# A helical minibinder on a winged helix-turn-helix domain

The surface this binder covers is a mostly helical patch, with nonpolar side chains in the middle and charged ones along an edge. It belongs to an ArnR1-like winged helix-turn-helix domain-containing protein from a Candidatus Bathyarchaeota archaeon, and the 66-residue binder meets it with two helices.

Target sequence: MKLDFPSGRRGSLVITVTILRAARKGMLKTHLISSVSLSCEQFNRYLGFLKAKGFVEGYGRLYKTTEKGLELISEFESSPLTRSVLTT

Starting binder: HSERRREIEAYLSAMARRIRRRIRRLERELRRAGGADARRIRRELEVKYVALELVLEYIEELRAAQ

Backbone model:
């Protein structure tokens, strides 16, 4: 699945990891939107993708990263240099 | 800025190669697996396929920004 990028030029990898990190312990949708500075439309495309793949799940208004989602993050957090790449 | 972009691109390219090697290993294991082991391996592969796609998309974005 390809994701369109908004102006502001953050890649889909950075956005995906940011959402999954923010939702580790459960987070309201409105707070997740704030954490990535995307339009609602763009955010809903990312959230839809993550839900469809089983990386996040919803409990009422809360969204929480699943174990599968944590495994995806670990691909990028297993190296010290990966944090430097993701913070640009 | 271009120096940092090239460093990031090179790092992501190395990561993509590592993920591809892991995928190939998992695919070989899957051919020998059954039942619960096969389901576990398929789940791991789904994670690796998405991870690879994200890395490759980021590489393309960095290249397009030059």
């Amino acid at each position: 699945m390809k994701l369109d990028f908004p102006s502001g030029r953050r890649g889909s990898l950075v956005i995906t990891v940011t959402i999954l990190r923010a939702a580790r312990k459960g987070m309201l949708k409105t707070h997740l939107i704030s954490s990535v500075s995307l339009s609602c439309e763009q955010f809903n495309r990312y959230l839809g993708f993550l839900k469809a793949k089983g990386f996040v799940e919803g409990y009422g208004r809360l969204y929480k990263t699943t174990e599968k989602g944590l495994e995806l993050i670990s691909e990028f957090e297993s190296s010290p240099l990966t944090r430097s790449v993701l913070t640009t | 800025h271009s120096e940092r972009r090239r460093e990031i691109e090179a790092y992501l390219s190395a990561m993509a190669r590592r993920i591809r090697r892991r995928i190939r290993r998992l695919e070989r294991e899957l051919r020998r697996a059954g039942g619960a082991d096969a389901r576990r391996i398929r789940r791991e592969l789904e994670v690796k396929y998405v991870a690879l796609e994200l890395v490759l998309e980021y590489i393309e974005e960095l290249r397009a920004a030059q």

All structures and changes in binding described here are computed, and none has been checked by measurement. Each mutant is compared with the working design, the best so far. Edits always name binder residues, and the partners they touch belong to the target.

## The nonpolar centre and its borders

The first mutant combines Ile8→Leu, Lys48→Asn and Leu54→His. Ile8 touches target Val85, Lys48 forms a salt bridge with Glu75, and Leu54 nestles among Ser12, Leu13, Thr16, Leu72 and Phe76. It is predicted to bind far more weakly. Leu8 keeps its contact, but Asn48 has no steady partner, and His54 hydrogen-bonds to Thr16 while losing Leu72 and Phe76. Both the broken ion pair and the polar ring in a greasy site may contribute.

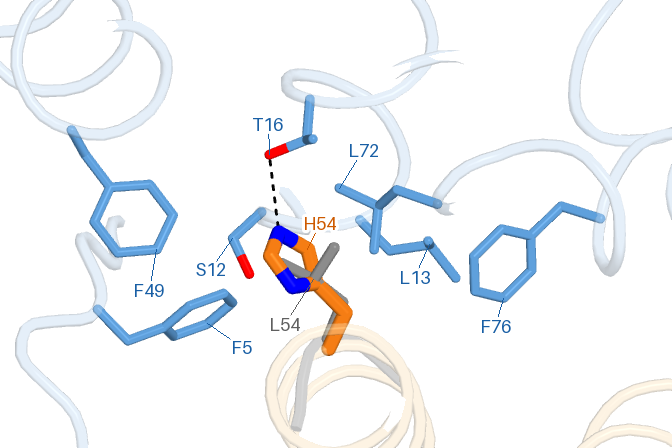
Leu54→His near target Leu13, Thr16, Leu72 and Phe76, with the old side chain gray, the new one orange and target residues blue. Here and below, any dashes link polar atoms that lie close in one sampled model; a bond that most other predictions lack is treated as absent in the text.

Met15→Gln and Lys48→Met alter the partners of target Phe76 and Glu75, respectively. This pair is expected to hurt. Gln15 leaves Phe76, and Met48 lies against Glu75 with no charge to offer. Binder Arg18 and Arg22 pair with Glu75 instead, apparently without making up the loss.

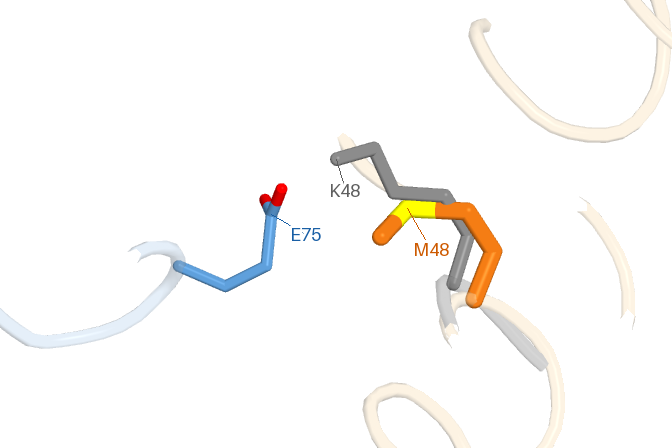
Lys48→Met beside target Glu75.

Ile8→Gly removes the side chain on target Val85, while Glu53→Arg replaces one that grazes Met1 and Lys2. The mutant ranks about the same. Gly8 hardly reaches Val85 and Arg53 settles on Phe5, so either both contacts are minor or they offset each other.

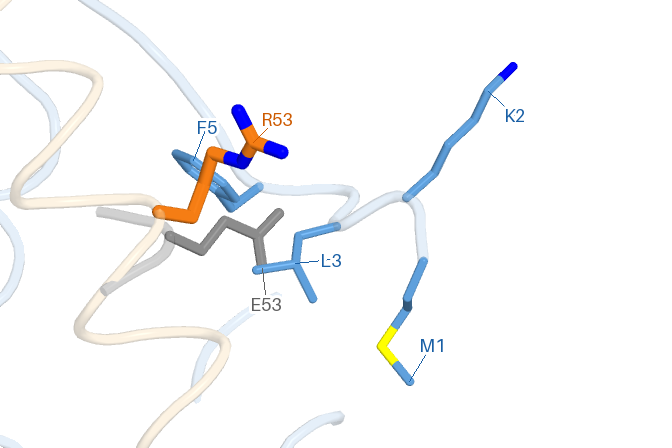
Glu53→Arg near target Met1, Lys2, Leu3 and Phe5.

Next come Tyr11→Phe, Glu46→Ile and Leu54→Thr. Tyr11 rests on target Leu81 and hydrogen-bonds to Ser79 and Thr82, Glu46 pairs with Lys68, and Leu54 fills the centre. By the model, this mutant is much less likely to bind. It has no reliable placement on the target, so its contacts cannot be read. Losing a hydroxyl, a charge and nonpolar bulk together leaves the cause open.

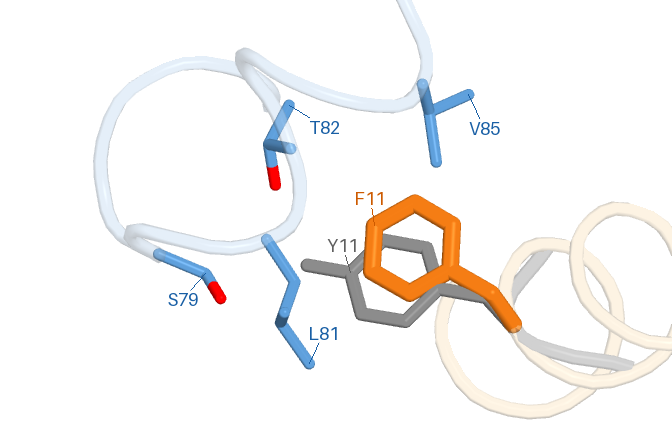
Tyr11→Phe near target Ser79, Leu81, Thr82 and Val85, with the mutant overlaid on the working design's pose.

Leu12→Ile changes a residue without a steady partner, and Glu46→Asp shortens the acid paired with target Lys68. The edits are predicted to be harmless. Ile12 stays unengaged, while Asp46 reaches both Lys68 and Lys53, suggesting that charge matters more here than length. The starting binder remains the working design.

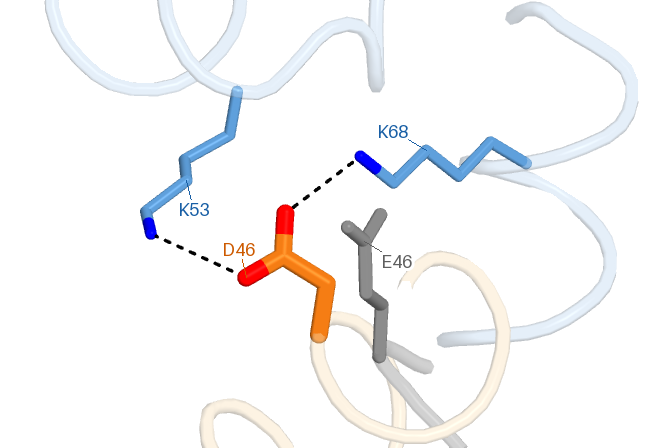
Glu46→Asp beside target Lys53 and Lys68.

## Around target Leu81 and Leu13

Tyr11→His and Tyr58→Lys replace two tyrosines, one on target Ser79, Leu81 and Thr82, the other on Leu13 and Val14. The mutant is predicted to bind more tightly and becomes the working design. His11 keeps Leu81 and a hydrogen bond to Thr82, Lys58 spans Leu13 and Val85, and binder Leu12 now meets Val85 too. Slimmer side chains may let the helices seat better, though neither edit is tested alone.

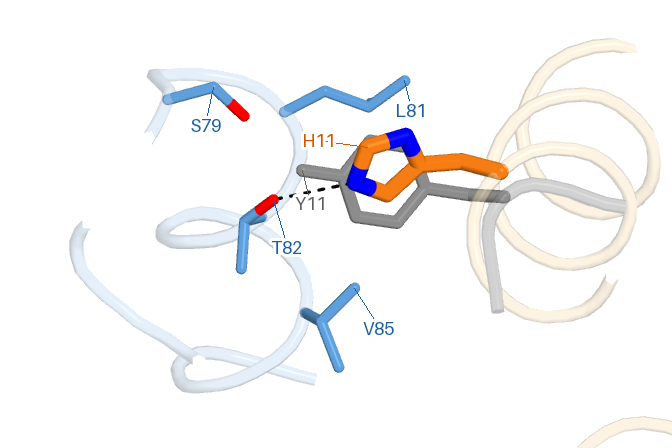
Tyr11→His near target Ser79, Leu81, Thr82 and Val85.

Glu7→Leu, Ile8→Thr and Val55→Thr follow. In the new working design, Glu7 leans on target Leu81, Ile8 only skims the stretch from Leu81 to Thr88, and Val55 touches Phe76. The ranking hardly moves. Leu7 disengages, Thr8 meets Val85, and Thr55 loosens from Phe76 as binder Ala51 regains it. These seem to be forgiving positions.

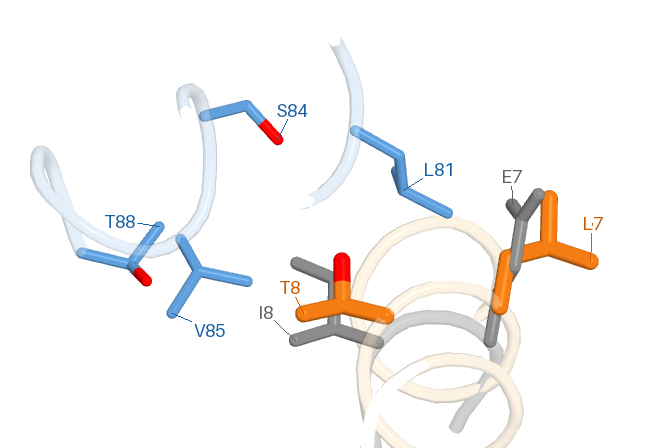
Ile8→Thr and Glu7→Leu near target Leu81, Ser84, Val85 and Thr88.

His11→Met changes the partner of target Leu81 and Thr82, and Leu54→Ala trims the residue now against Phe5, Ser12, Leu13 and Thr16. The combination is predicted to be harmful. Met11 retains Leu81 without the hydrogen bond, and Ala54 reaches only Phe5 and Leu13. An underfilled centre is a plausible cause, since every replacement of Leu54 has accompanied a decline.

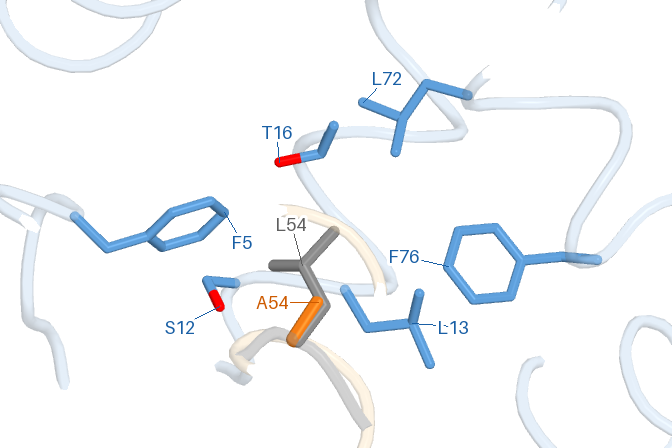
Leu54→Ala among target Phe5, Ser12, Leu13, Thr16, Leu72 and Phe76.

## The charged edge at target Lys68

Arg43→Asp reverses a charge that pairs with target Glu71 and lies alongside Lys68, while Glu46→Asp shortens the acid bound to that lysine. Predicted binding is essentially unchanged. Both aspartates form salt bridges with Lys68, so position 43 appears to trade one ionic partner for another.

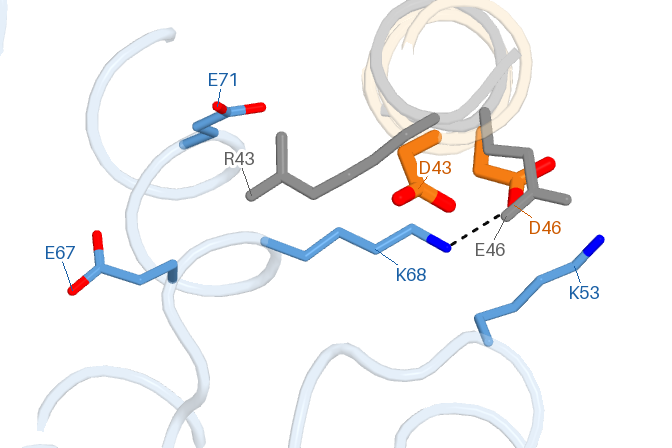
Glu46→Asp and Arg43→Asp near target Lys53, Glu67, Lys68 and Glu71.

Glu46→Asp, at the bridge to target Lys68, is then joined by Val55→Thr, at the contact with Phe76. This mutant also ranks level with the working design. The bridge survives, and Thr55 again slackens as binder Ala51 picks up Phe76, perhaps compensating.

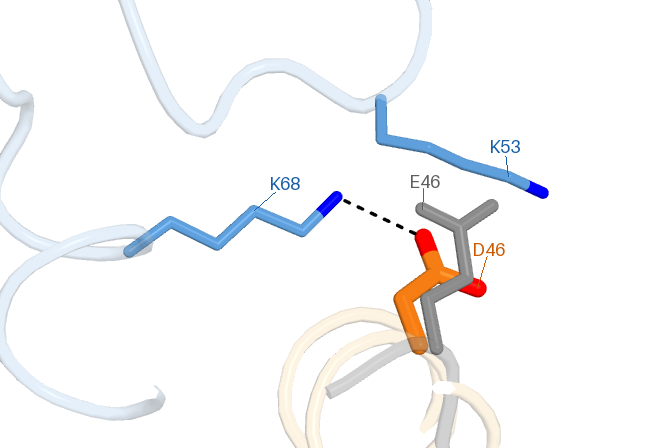
Glu46→Asp beside target Lys53 and Lys68.

## The first helix and the target's tail

Glu7→Tyr and Ile8→Lys enlarge the residues that touch target Leu81 and skim the tail nearby. They are expected neither to help nor to hurt. Tyr7 finds no lasting partner, while Lys8 lies on Val85 and hydrogen-bonds to the backbone of Thr87 and Thr88. Such bonds near a chain end may gain little over bonds to water.

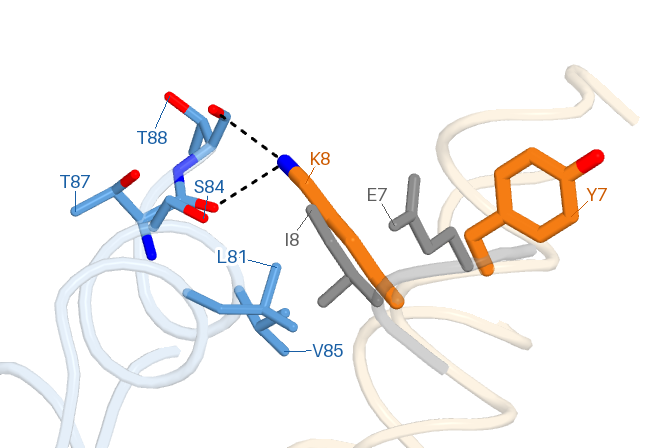
Ile8→Lys and Glu7→Tyr near target Leu81, Val85, Thr87 and Thr88.

His11→Phe replaces the ring on target Leu81 and Thr82, and Tyr49→Ala removes one with no steady contact. By the model, binding is about as likely as before. Phe11 gives up the hydrogen bond but covers Leu81 and Val85, and Ala49 stays unengaged. The bond thus seems dispensable, which points toward positions 46 and 54 in the earlier Phe11 mutant.

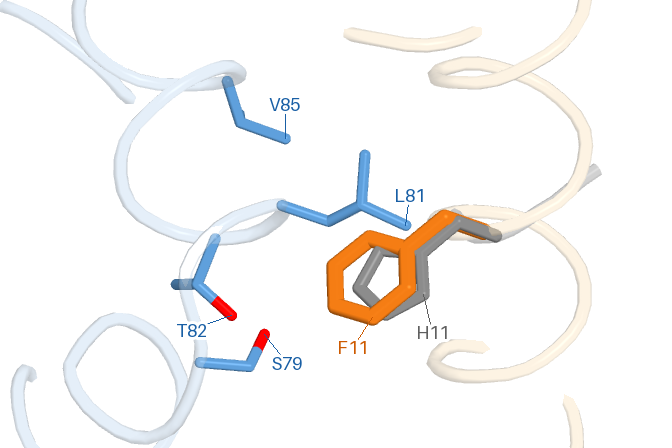
His11→Phe near target Ser79, Leu81, Thr82 and Val85.

Glu7→Ala and His11→Tyr change two neighbours of target Leu81, the second also bonded to Thr82. No clear difference is predicted. Ala7 loses contact, and Tyr11 lies across Ser79, Leu81 and Val85. Since tyrosine can return without evident cost, Lys58 may account for more of the earlier gain than His11.

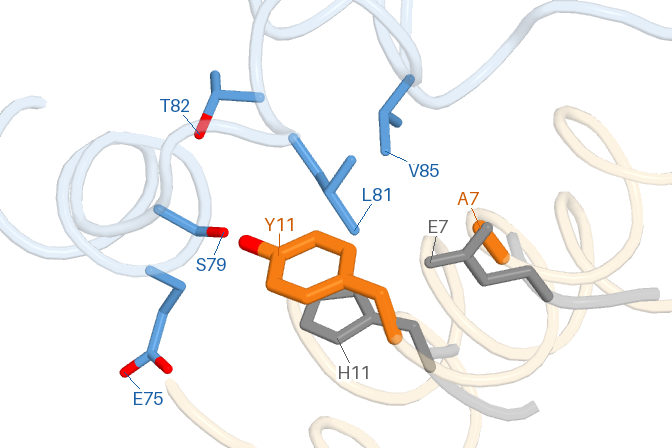
His11→Tyr and Glu7→Ala near target Ser79, Leu81, Thr82 and Val85.

## Polar contacts along the second helix

Ile19→Leu, Glu46→Asp and Glu57→Asp are all conservative edits. Ile19 brushes target Glu75, Glu46 pairs with Lys68, and Glu57 hydrogen-bonds to Ser12. The mutant ranks better, and all three edits pass into the working design. Leu19 and Asp46 keep the old contacts, while Asp57 holds Ser12, touches Ser7 and adds a hydrogen bond to the Gly8 backbone. The shorter acid's fit to this loop is the likeliest explanation, although it is not isolated.

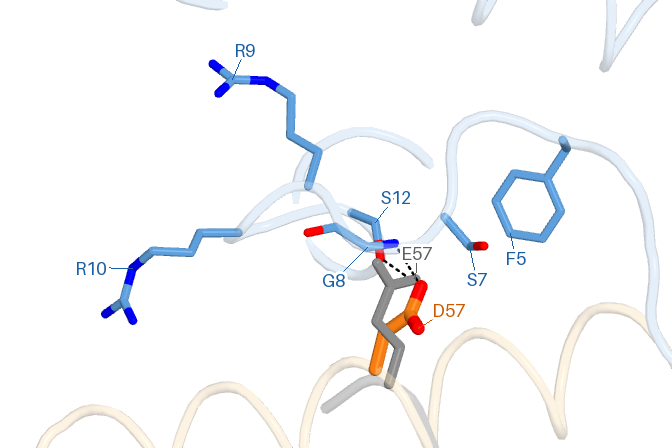
Glu57→Asp near target Ser7, Gly8, Arg9, Arg10 and Ser12.

Asp46→Asn neutralizes the partner of target Lys68, and Leu62→Tyr enlarges a residue grazing Thr88. The model predicts weaker binding. Tyr62 gains a hydrogen bond to Thr88, but Asn46 scarcely reaches Lys68. The missing charge is the probable cause, given that both acids serve here and Ile46 also appeared in a poorer mutant.

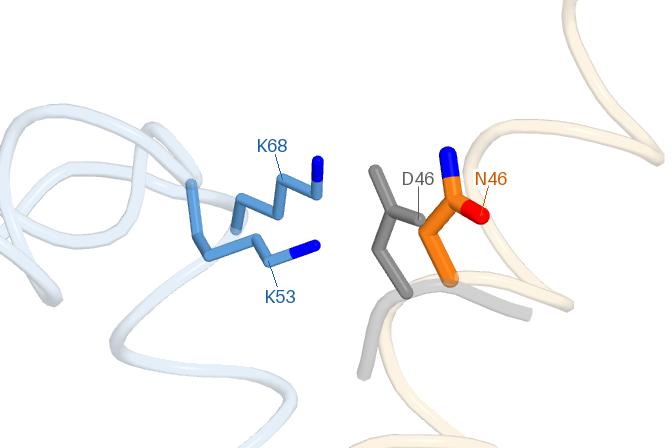
Asp46→Asn beside target Lys53 and Lys68.

Tyr49→Glu alters a residue without steady contacts, and Val55→Thr revisits the neighbour of target Phe76. The pair is predicted to be neutral, so the working design stands. Glu49 finds no partner and Thr55 only brushes Phe76, again suggesting that this contact is secondary.

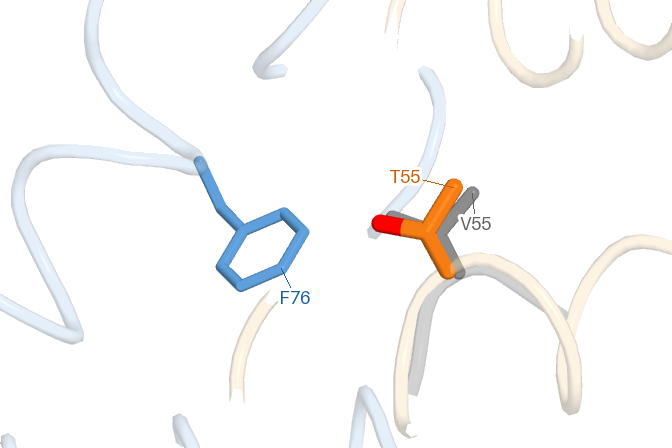
Val55→Thr beside target Phe76.

## What the target wants

The best design carries Tyr11→His, Ile19→Leu, Glu46→Asp, Glu57→Asp and Tyr58→Lys. It ranks above the start, with a confidently predicted interface.

Its sequence is: HSERRREIEAHLSAMARRLRRRIRRLERELRRAGGADARRIRRELDVKYVALELVLDKIEELRAAQ

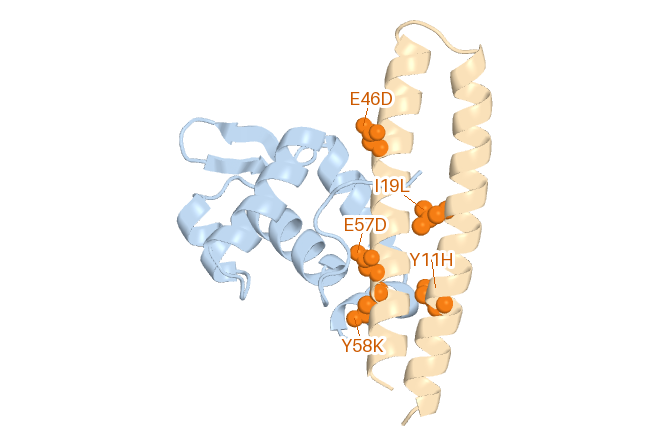
The whole complex, with the target pale blue, the binder pale orange and side chains that differ from the start as orange spheres.

The predictions favor a nonpolar centre, with binder Leu54 against target Leu13, Thr16 and Phe76, flanked by binder Met15, Val47, Val50 and Ala51. Along the edge, they favor an acid at binder position 46 for target Lys68 and a lysine at 48 for target Glu75. The preferred design also places Asp57 by the target's Ser7 to Ser12 segment and Lys58 on target Leu13. Binder position 11 accepts histidine, phenylalanine or tyrosine over target Leu81, while positions 7, 8, 43, 49 and 55 tolerate the changes tried in otherwise neutral mutants.

Because the edits came in groups, these preferences are inferences. The predictions argue most consistently against small or polar residues at binder position 54 and against removing the charge at 46 or 48.